# Side-chain substitutions in a nanobody against UPF0250 protein J057_03875

The target is UPF0250 protein J057_03875 from Gammaproteobacteria.

Target sequence: MSEPQPPKIEFPCDYVIKVIGNAAPDFQEFVVEVVERHAPGITEADVTLNESRQGRFTSVQVKIVATGEPQLKALFEELKASGRVHMVL

Starting nanobody sequence: EVQLVESGGGVVQPGGSLRLSCAASGFILSKTLNYWYRQAAGIERELIASILSPDVINYVDSVKGRFTISRDNSENTMYLQMNSLRAEDTGLYYCAAEDFLSARNKIYWGQGTLVTVSS

Predicted structure:
Amino acid sequence: MSEPQPPKIEFPCDYVIKVIGNAAPDFQEFVVEVVERHAPGITEADVTLNESRQGRFTSVQVKIVATGEPQLKALFEELKASGRVHMVL
Amino acid sequence: EVQLVESGGGVVQPGGSLRLSCAASGFILSKTLNYWYRQAAGIERELIASILSPDVINYVDSVKGRFTISRDNSENTMYLQMNSLRAEDTGLYYCAAEDFLSARNKIYWGQGTLVTVSS
Repeated sequence: MSEPQPPKIEFPCDYVIKVIGNAAPDFQEFVVEVVERHAPGITEADVTLNESRQGRFTSVQVKIVATGEPQLKALFEELKASGRVHMVL
Repeated sequence: EVQLVESGGGVVQPGGSLRLSCAASGFILSKTLNYWYRQAAGIERELIASILSPDVINYVDSVKGRFTISRDNSENTMYLQMNSLRAEDTGLYYCAAEDFLSARNKIYWGQGTLVTVSS
């Protein structure tokens, strides 16, 4: 069965990645390290941390410059393969 | 317009079962942390269950083994299956969705559906 044509994304572009996992003292550092390997140049201003109401989950939001679909796919796969990430949005 | 609508509440005998639904519109439910709360008369609203994903589900001890939270992403709807109901389960049941990914950490609430467990 043929699939619909995917939306066109013009690279490079600003992309905000949101990474959710269990709350842990090192979760932000973990996420930033992974994202930095795929999108170097992250500054403190590019990173936002939010906690869920019950404190069980942390959301790390990182603004990056996305350079291509292969970059995003590799980043998402590494995050998910870590075993520490419940969702990447 | 963002909306959560609960349904499925009613009157049931002790030991009975009831299935609550929470239909979401205006946003994608599976991209938020979702909750069921309940509120008995004169008591603060109590968190009873949460779901982030099919593999990340939590319950309070008082409902473990009796209640099951689930989600149907194709229907953008969350469910609470309540079995072995007791008088102390009587209350107004609310669904909620928390977008803790935005700078504002927004939570959306439904209006509630009443569950009465009585003889």

All structures and outcomes described here are computational predictions, untested by experiment.

## 1. Position 52

The first variant substitutes L to S at position 52, in the nanobody's CDR2, where leucine rests against target F57, H86 and M87.

Predicted affinity decreases, and the starting design remains the parent sequence. The variant cannot be placed reliably on the target. Small, polar serine probably cannot cover this largely nonpolar patch as leucine does.

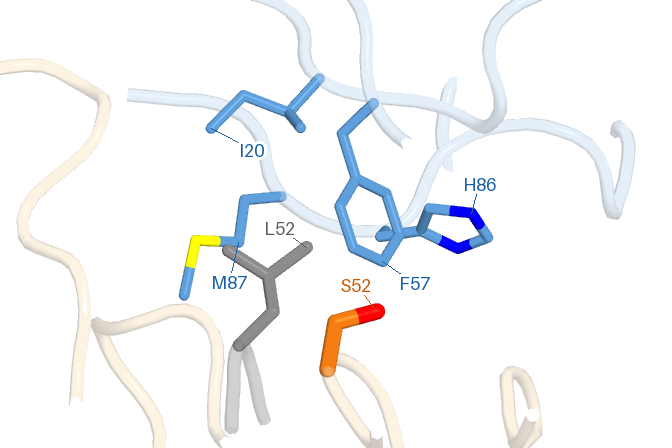
L to S at position 52, with the old side chain gray, the new one orange, and target I20, F57, H86 and M87 blue. Here and below, any dashes link polar atoms that lie close in one sampled model; some don't hold up in repeat predictions, and the text doesn't count them.

## 2. Positions 31 and 52

This variant combines K to F at position 31, in CDR1, with L to H at position 52. The lysine lies against target L89, and the leucine against F57, H86 and M87.

Predicted affinity is lower, so neither substitution is kept. Again, no reliable binding arrangement emerges. Histidine may be too polar for the leucine's site, although the phenylalanine could also contribute.

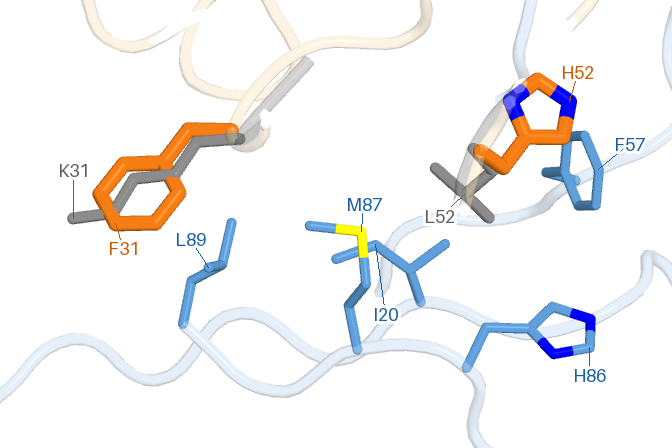
L to H at position 52 and K to F at position 31, overlaid on the parent complex near target F57, H86, M87 and L89.

## 3. Positions 53, 100, 105 and 107

CDR2 receives S to T at position 53, which has no consistent target contact. CDR3 receives F to I at position 100, N to P at position 105 and I to F at position 107. Nanobody F100 touches target I20, E51, S52, F57, T58 and S59; N105 hydrogen-bonds to the target's E51 backbone; and I107 meets target R53.

Predicted affinity increases greatly, and this variant becomes the parent sequence. I100 sits against target I20, S52 and S59, while its backbone hydrogen-bonds to N50 and S59. P105 meets target N50, F107 retains R53, and T53 grazes H86 and M87. Nanobody L52 also reaches target I20. The smaller isoleucine may let the CDR3 backbone approach the target's strands, and proline may stiffen the loop, but no substitution can be credited alone.

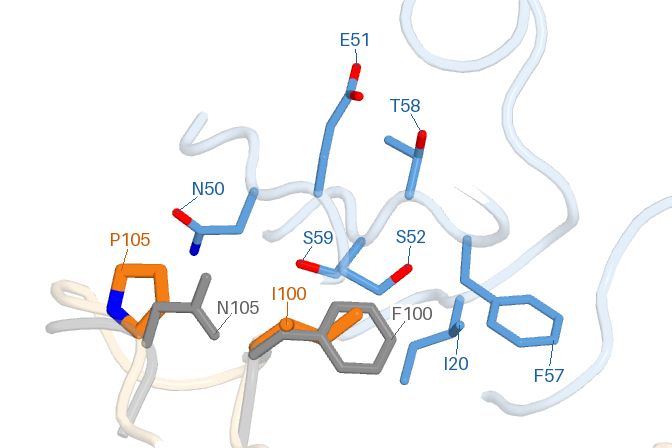
F to I at position 100 and N to P at position 105, with target I20, N50, E51, S52 and S59.

## 4. Position 102

The substitution is S to A at position 102, in CDR3, where the backbone hydrogen-bonds to target N50.

Predicted affinity is essentially unchanged, and the parent sequence stands. Alanine only brushes target N50 and Q61, suggesting that neither the serine hydroxyl nor that backbone bond matters much.

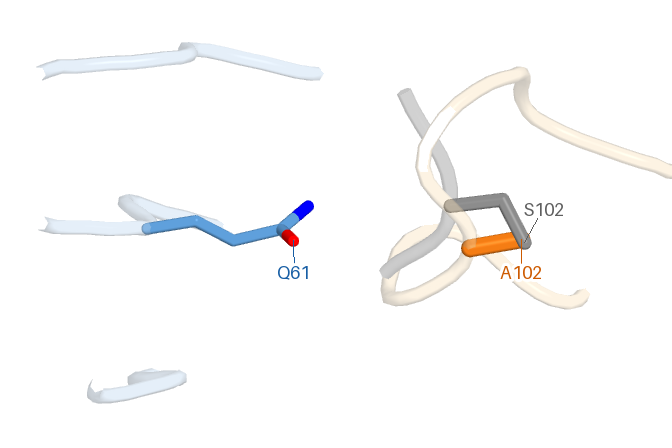
S to A at position 102, beside target Q61.

## 5. Positions 52, 56, 58 and 103

CDR2 takes L to I at position 52, V to H at position 56 and N to Y at position 58; CDR3 takes A to N at position 103. The leucine contacts target I20, F57, H86 and M87, and the valine F57 and H86. The asparagine lies against and hydrogen-bonds to target R56, while the alanine grazes T48 and N50.

Predicted affinity is much lower, and the variant is discarded. I52 loses target I20, which nanobody L33 picks up. H56 hydrogen-bonds to target H86 but leaves F57, Y58 touches R56 without a hydrogen bond, and N103 has no lasting contact. A poorer CDR2 fit is plausible, though the effects cannot be separated.

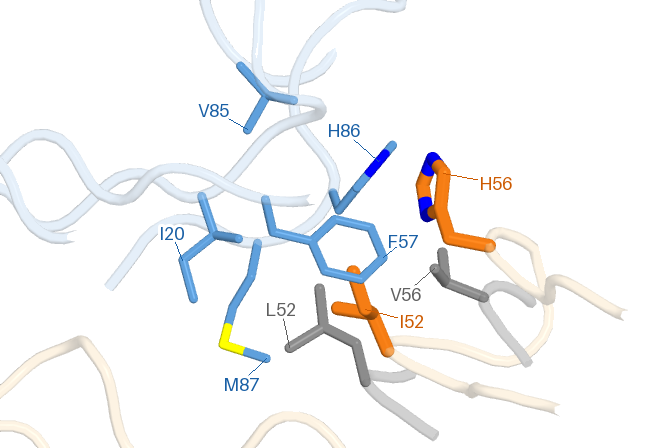
L to I at position 52 and V to H at position 56, with target I20, F57, H86 and M87.

## 6. Position 30

In CDR1, S to I at position 30 replaces a serine that only skims target M87.

There is no appreciable change in predicted affinity, so serine stays. Isoleucine makes the same marginal contact, and probably lies too far out to bury its added surface.

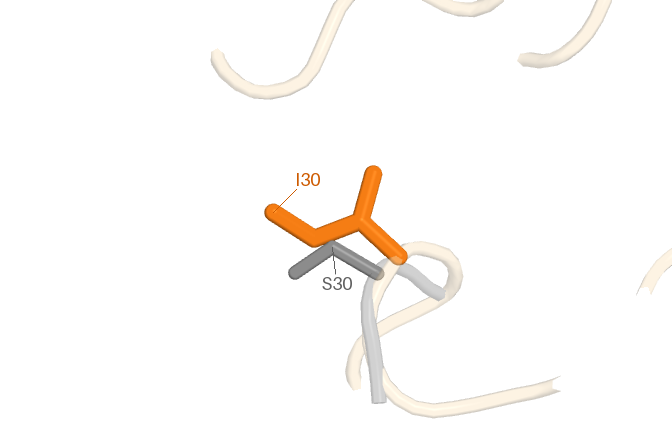
S to I at position 30, with no target residue near enough to show.

## 7. Positions 52 and 103

Here L to I at position 52 accompanies A to G at position 103. The leucine touches target I20, F57, H86 and M87; the alanine brushes T48 and N50.

Predicted affinity decreases, leaving the parent sequence in place. I52 retains only target F57, G103 grazes N50, and nanobody I100 loses target S52. Isoleucine branches nearer the backbone and may fit this patch less well, although glycine could also loosen CDR3.

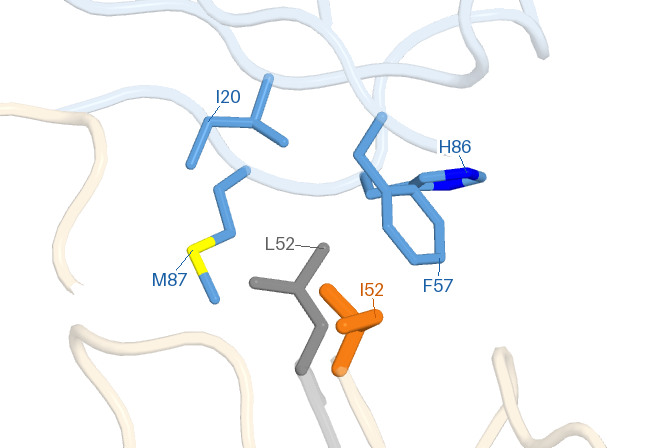
L to I at position 52, with target I20, F57, H86 and M87.

## 8. Positions 101 and 102

This CDR3 variant carries L to I at position 101 and S to A at position 102. The leucine rests on target K18 and I20, with a backbone hydrogen bond to Q61. The serine backbone bonds to target N50.

Predicted affinity stays about level, and the pair is not adopted. I101 keeps target K18 and I20, and A102 keeps the N50 bond. The Q61 bond disappears, as does the contact between nanobody L52 and target I20, so neither appears essential.

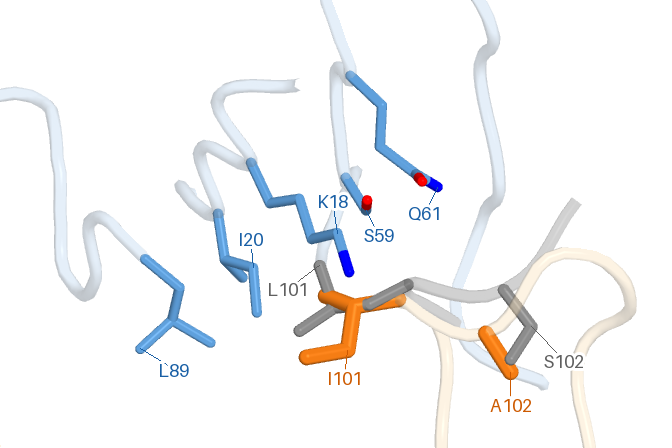
L to I at position 101 and S to A at position 102, with target K18, I20 and Q61.

## 9. Position 33

The substitution L to I at position 33 alters a CDR1 residue lying against target F57.

Predicted affinity is higher, and I33 enters the parent sequence. It touches the same target residue, so the contacts do not explain the gain. Its shape may suit the aromatic ring or the local backbone better.

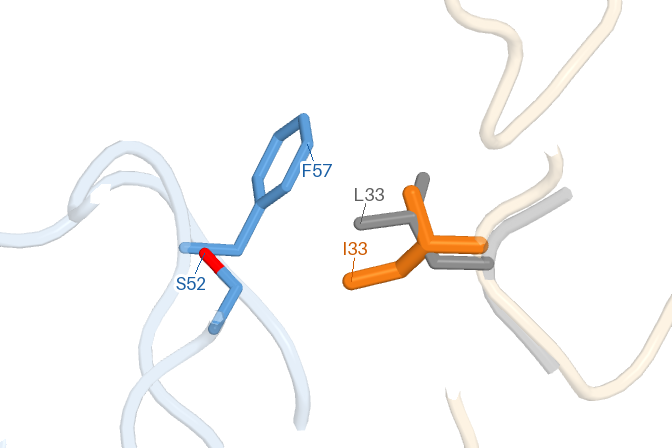
L to I at position 33, near target S52 and F57.

## 10. Position 98

In CDR3, E to D at position 98 shortens a residue that lies along target S52 and R53 and hydrogen-bonds to the R53 backbone.

Predicted affinity decreases, so glutamate is retained. Aspartate preserves the hydrogen bond and the target S52 contact, but loses the packing against R53. Since the charge is unchanged, glutamate's extra methylene is the likely advantage.

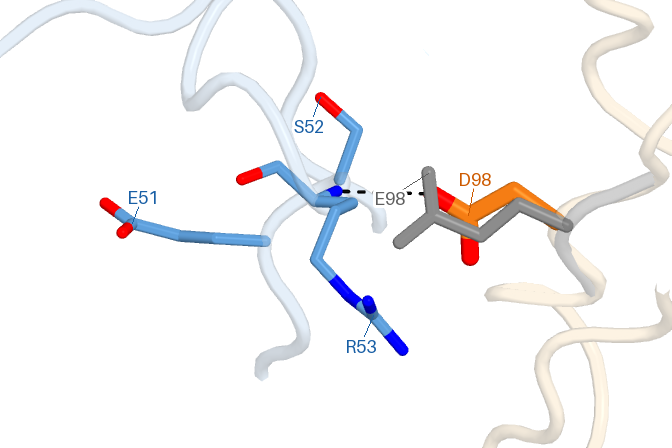
E to D at position 98, with target E51, S52 and R53.

## 11. Positions 31 and 58

This variant pairs K to T at position 31 with N to H at position 58. The lysine now only grazes target L89, while the asparagine contacts and hydrogen-bonds to R56.

Predicted affinity increases, and both substitutions join the parent sequence. T31 lightly touches target M87 and L89, and H58 preserves both interactions with R56. Histidine may offer the arginine a broader surface, but such similar contacts leave the source of the gain uncertain.

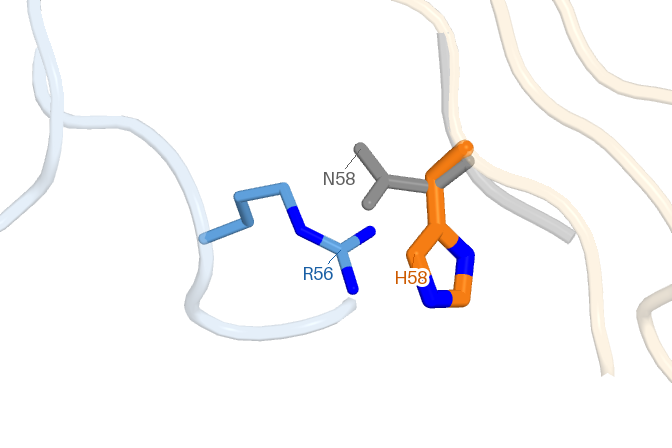
N to H at position 58, beside target R56.

## 12. Positions 35 and 100

The substitutions are Y to N at position 35, in CDR1, and I to L at position 100. The tyrosine meets target Q54. The isoleucine contacts target I20, S52 and S59, with backbone hydrogen bonds to N50 and S59.

The variant has lower predicted affinity and is set aside. N35 makes no persistent contact. L100 exchanges target I20 for E51, and its backbone bonds to S59 and Q61. Lost packing at either position could be responsible.

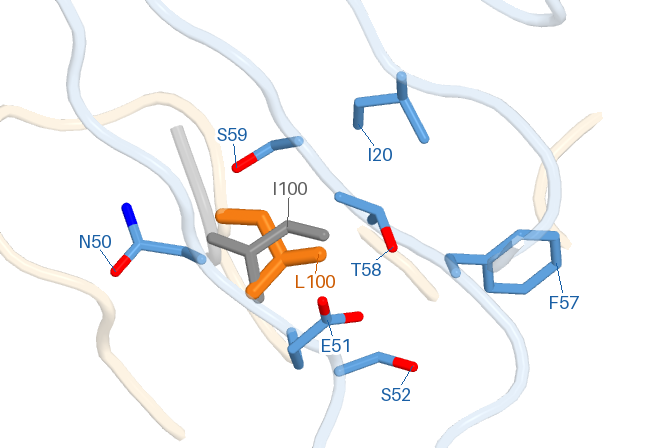
I to L at position 100, with target I20, N50, E51, S52 and S59.

## 13. Position 104

The substitution R to P at position 104 changes a CDR3 residue with no consistent target contact.

Predicted affinity increases, making this variant the parent sequence. Proline likewise makes no lasting contact. Nanobody L101 gains packing against target Q61, while L52 loses target I20 and S102 loses a backbone hydrogen bond to Q61. Proline may act indirectly by restricting the loop to a favorable shape.

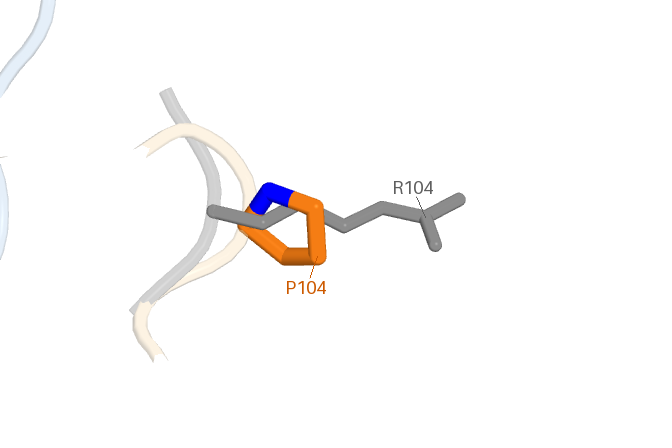
R to P at position 104, with no target residue close enough to draw.

## 14. Position 100

Here I to S at position 100 replaces the side chain lying against target I20, S52 and S59, where the nanobody backbone bonds to N50 and S59.

Predicted affinity decreases sharply, and isoleucine stays. Serine keeps the backbone bond to target N50 and hydrogen-bonds to S59, but the packing is gone. Nanobody L101 also loses its packing against target Q61, although L52 regains I20. Polar bonds apparently cannot replace hydrophobic bulk here.

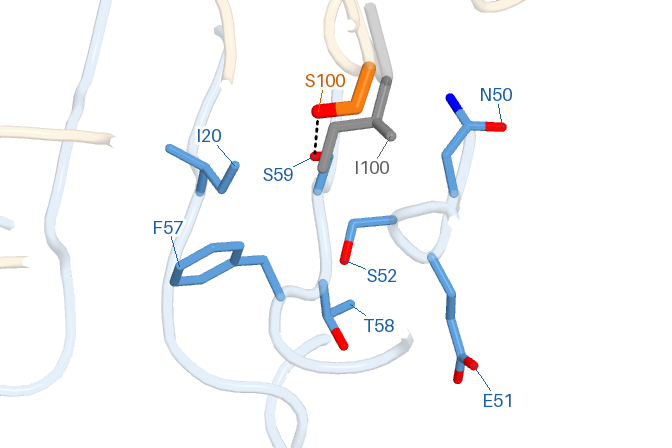
I to S at position 100, with target I20, N50, S52 and S59.

## 15. Position 102

The substitution S to L at position 102 enlarges a residue that now only brushes target N50 and Q61.

Predicted affinity is about the same, so the parent sequence is kept. L102 hydrogen-bonds to target N50 through its backbone. As with alanine, side-chain identity seems to matter little here.

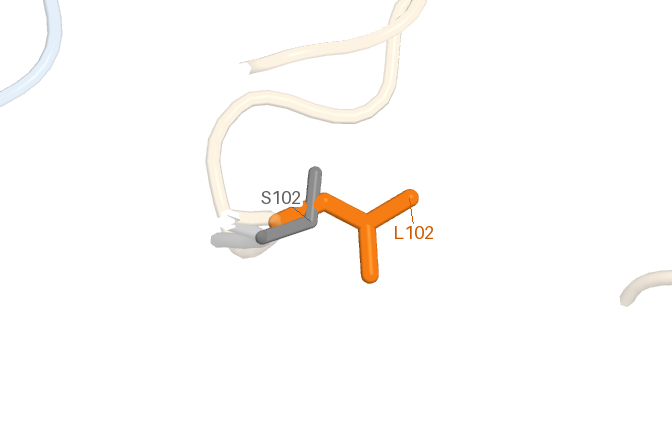
S to L at position 102, with no target residue within drawing range.

## 16. Positions 31, 56, 98 and 101

This variant combines T to S at position 31, V to H at position 56, E to D at position 98 and L to M at position 101. The threonine rests on target L89, and the valine on F57 and H86. The glutamate lies along target S52 and R53, bonding to the R53 backbone. The leucine contacts target K18, I20 and Q61, with a backbone bond to Q61.

Predicted affinity is far lower, and none is retained. S31 merely grazes target M87, and D98 keeps only its hydrogen bond. Yet H56 adds a hydrogen bond to target H86, and M101 trades Q61 packing for V19 and L89. Nanobody Y35, L52 and I100 gain packing against target R53, I20 and N50, respectively. Aspartate, unfavorable alone, probably contributes to the loss. H56 also appears in variant 5, but its effect is never isolated.

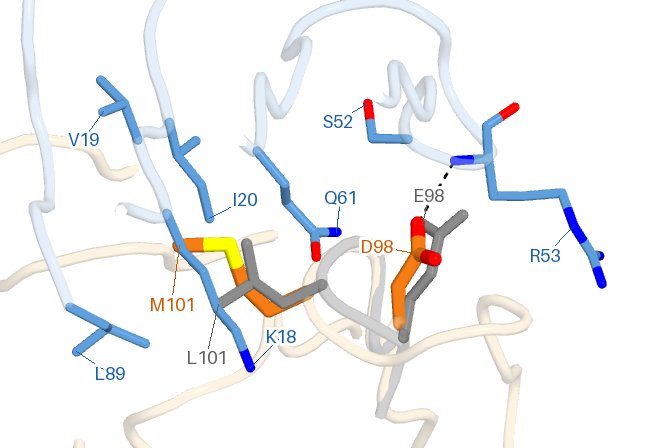
L to M at position 101 and E to D at position 98, with target K18, V19, I20, S52, R53, Q61 and L89.

## What the predictions favor

The best design is variant 13, whose predicted affinity is far higher than that of the starting nanobody. It carries the new residues T31, I33, T53, H58, I100, P104, P105 and F107.

Final sequence: EVQLVESGGGVVQPGGSLRLSCAASGFILSTTINYWYRQAAGIERELIASILTPDVIHYVDSVKGRFTISRDNSENTMYLQMNSLRAEDTGLYYCAAEDILSAPPKFYWGQGTLVTVSS

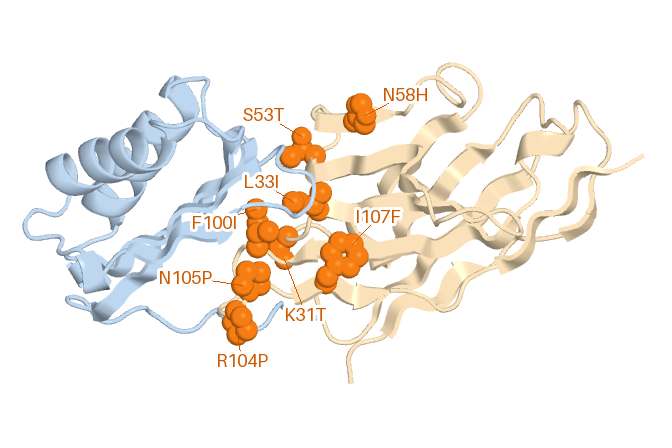
The final complex, with the target pale blue, the nanobody pale orange, and side chains that differ from the start as orange spheres.

The predictions favor aliphatic side chains against the target's strands. Nanobody I100 and L101 cover the area around target I20 while their backbones bond to N50, S59 and Q61. Nanobody I33, L52 and V56 gather around target F57, with L52 extending to H86 and M87. Shape appears to matter, with isoleucine preferred at position 33 and probably leucine at 52.

Along the target's loop, the favored partners are polar or aromatic. Nanobody E98 and F107 engage target R53, Y35 and framework residues Y37 and L47 meet Q54, and H58 lies against R56. Proline at nanobody position 104, and perhaps at 105, seems to support CDR3, whereas positions 30 and 102 are indifferent to the substitutions tried.

The predictions argue against small polar residues at nanobody positions 52 and 100, against shortening E98, and against giving up close hydrophobic packing for a hydrogen bond.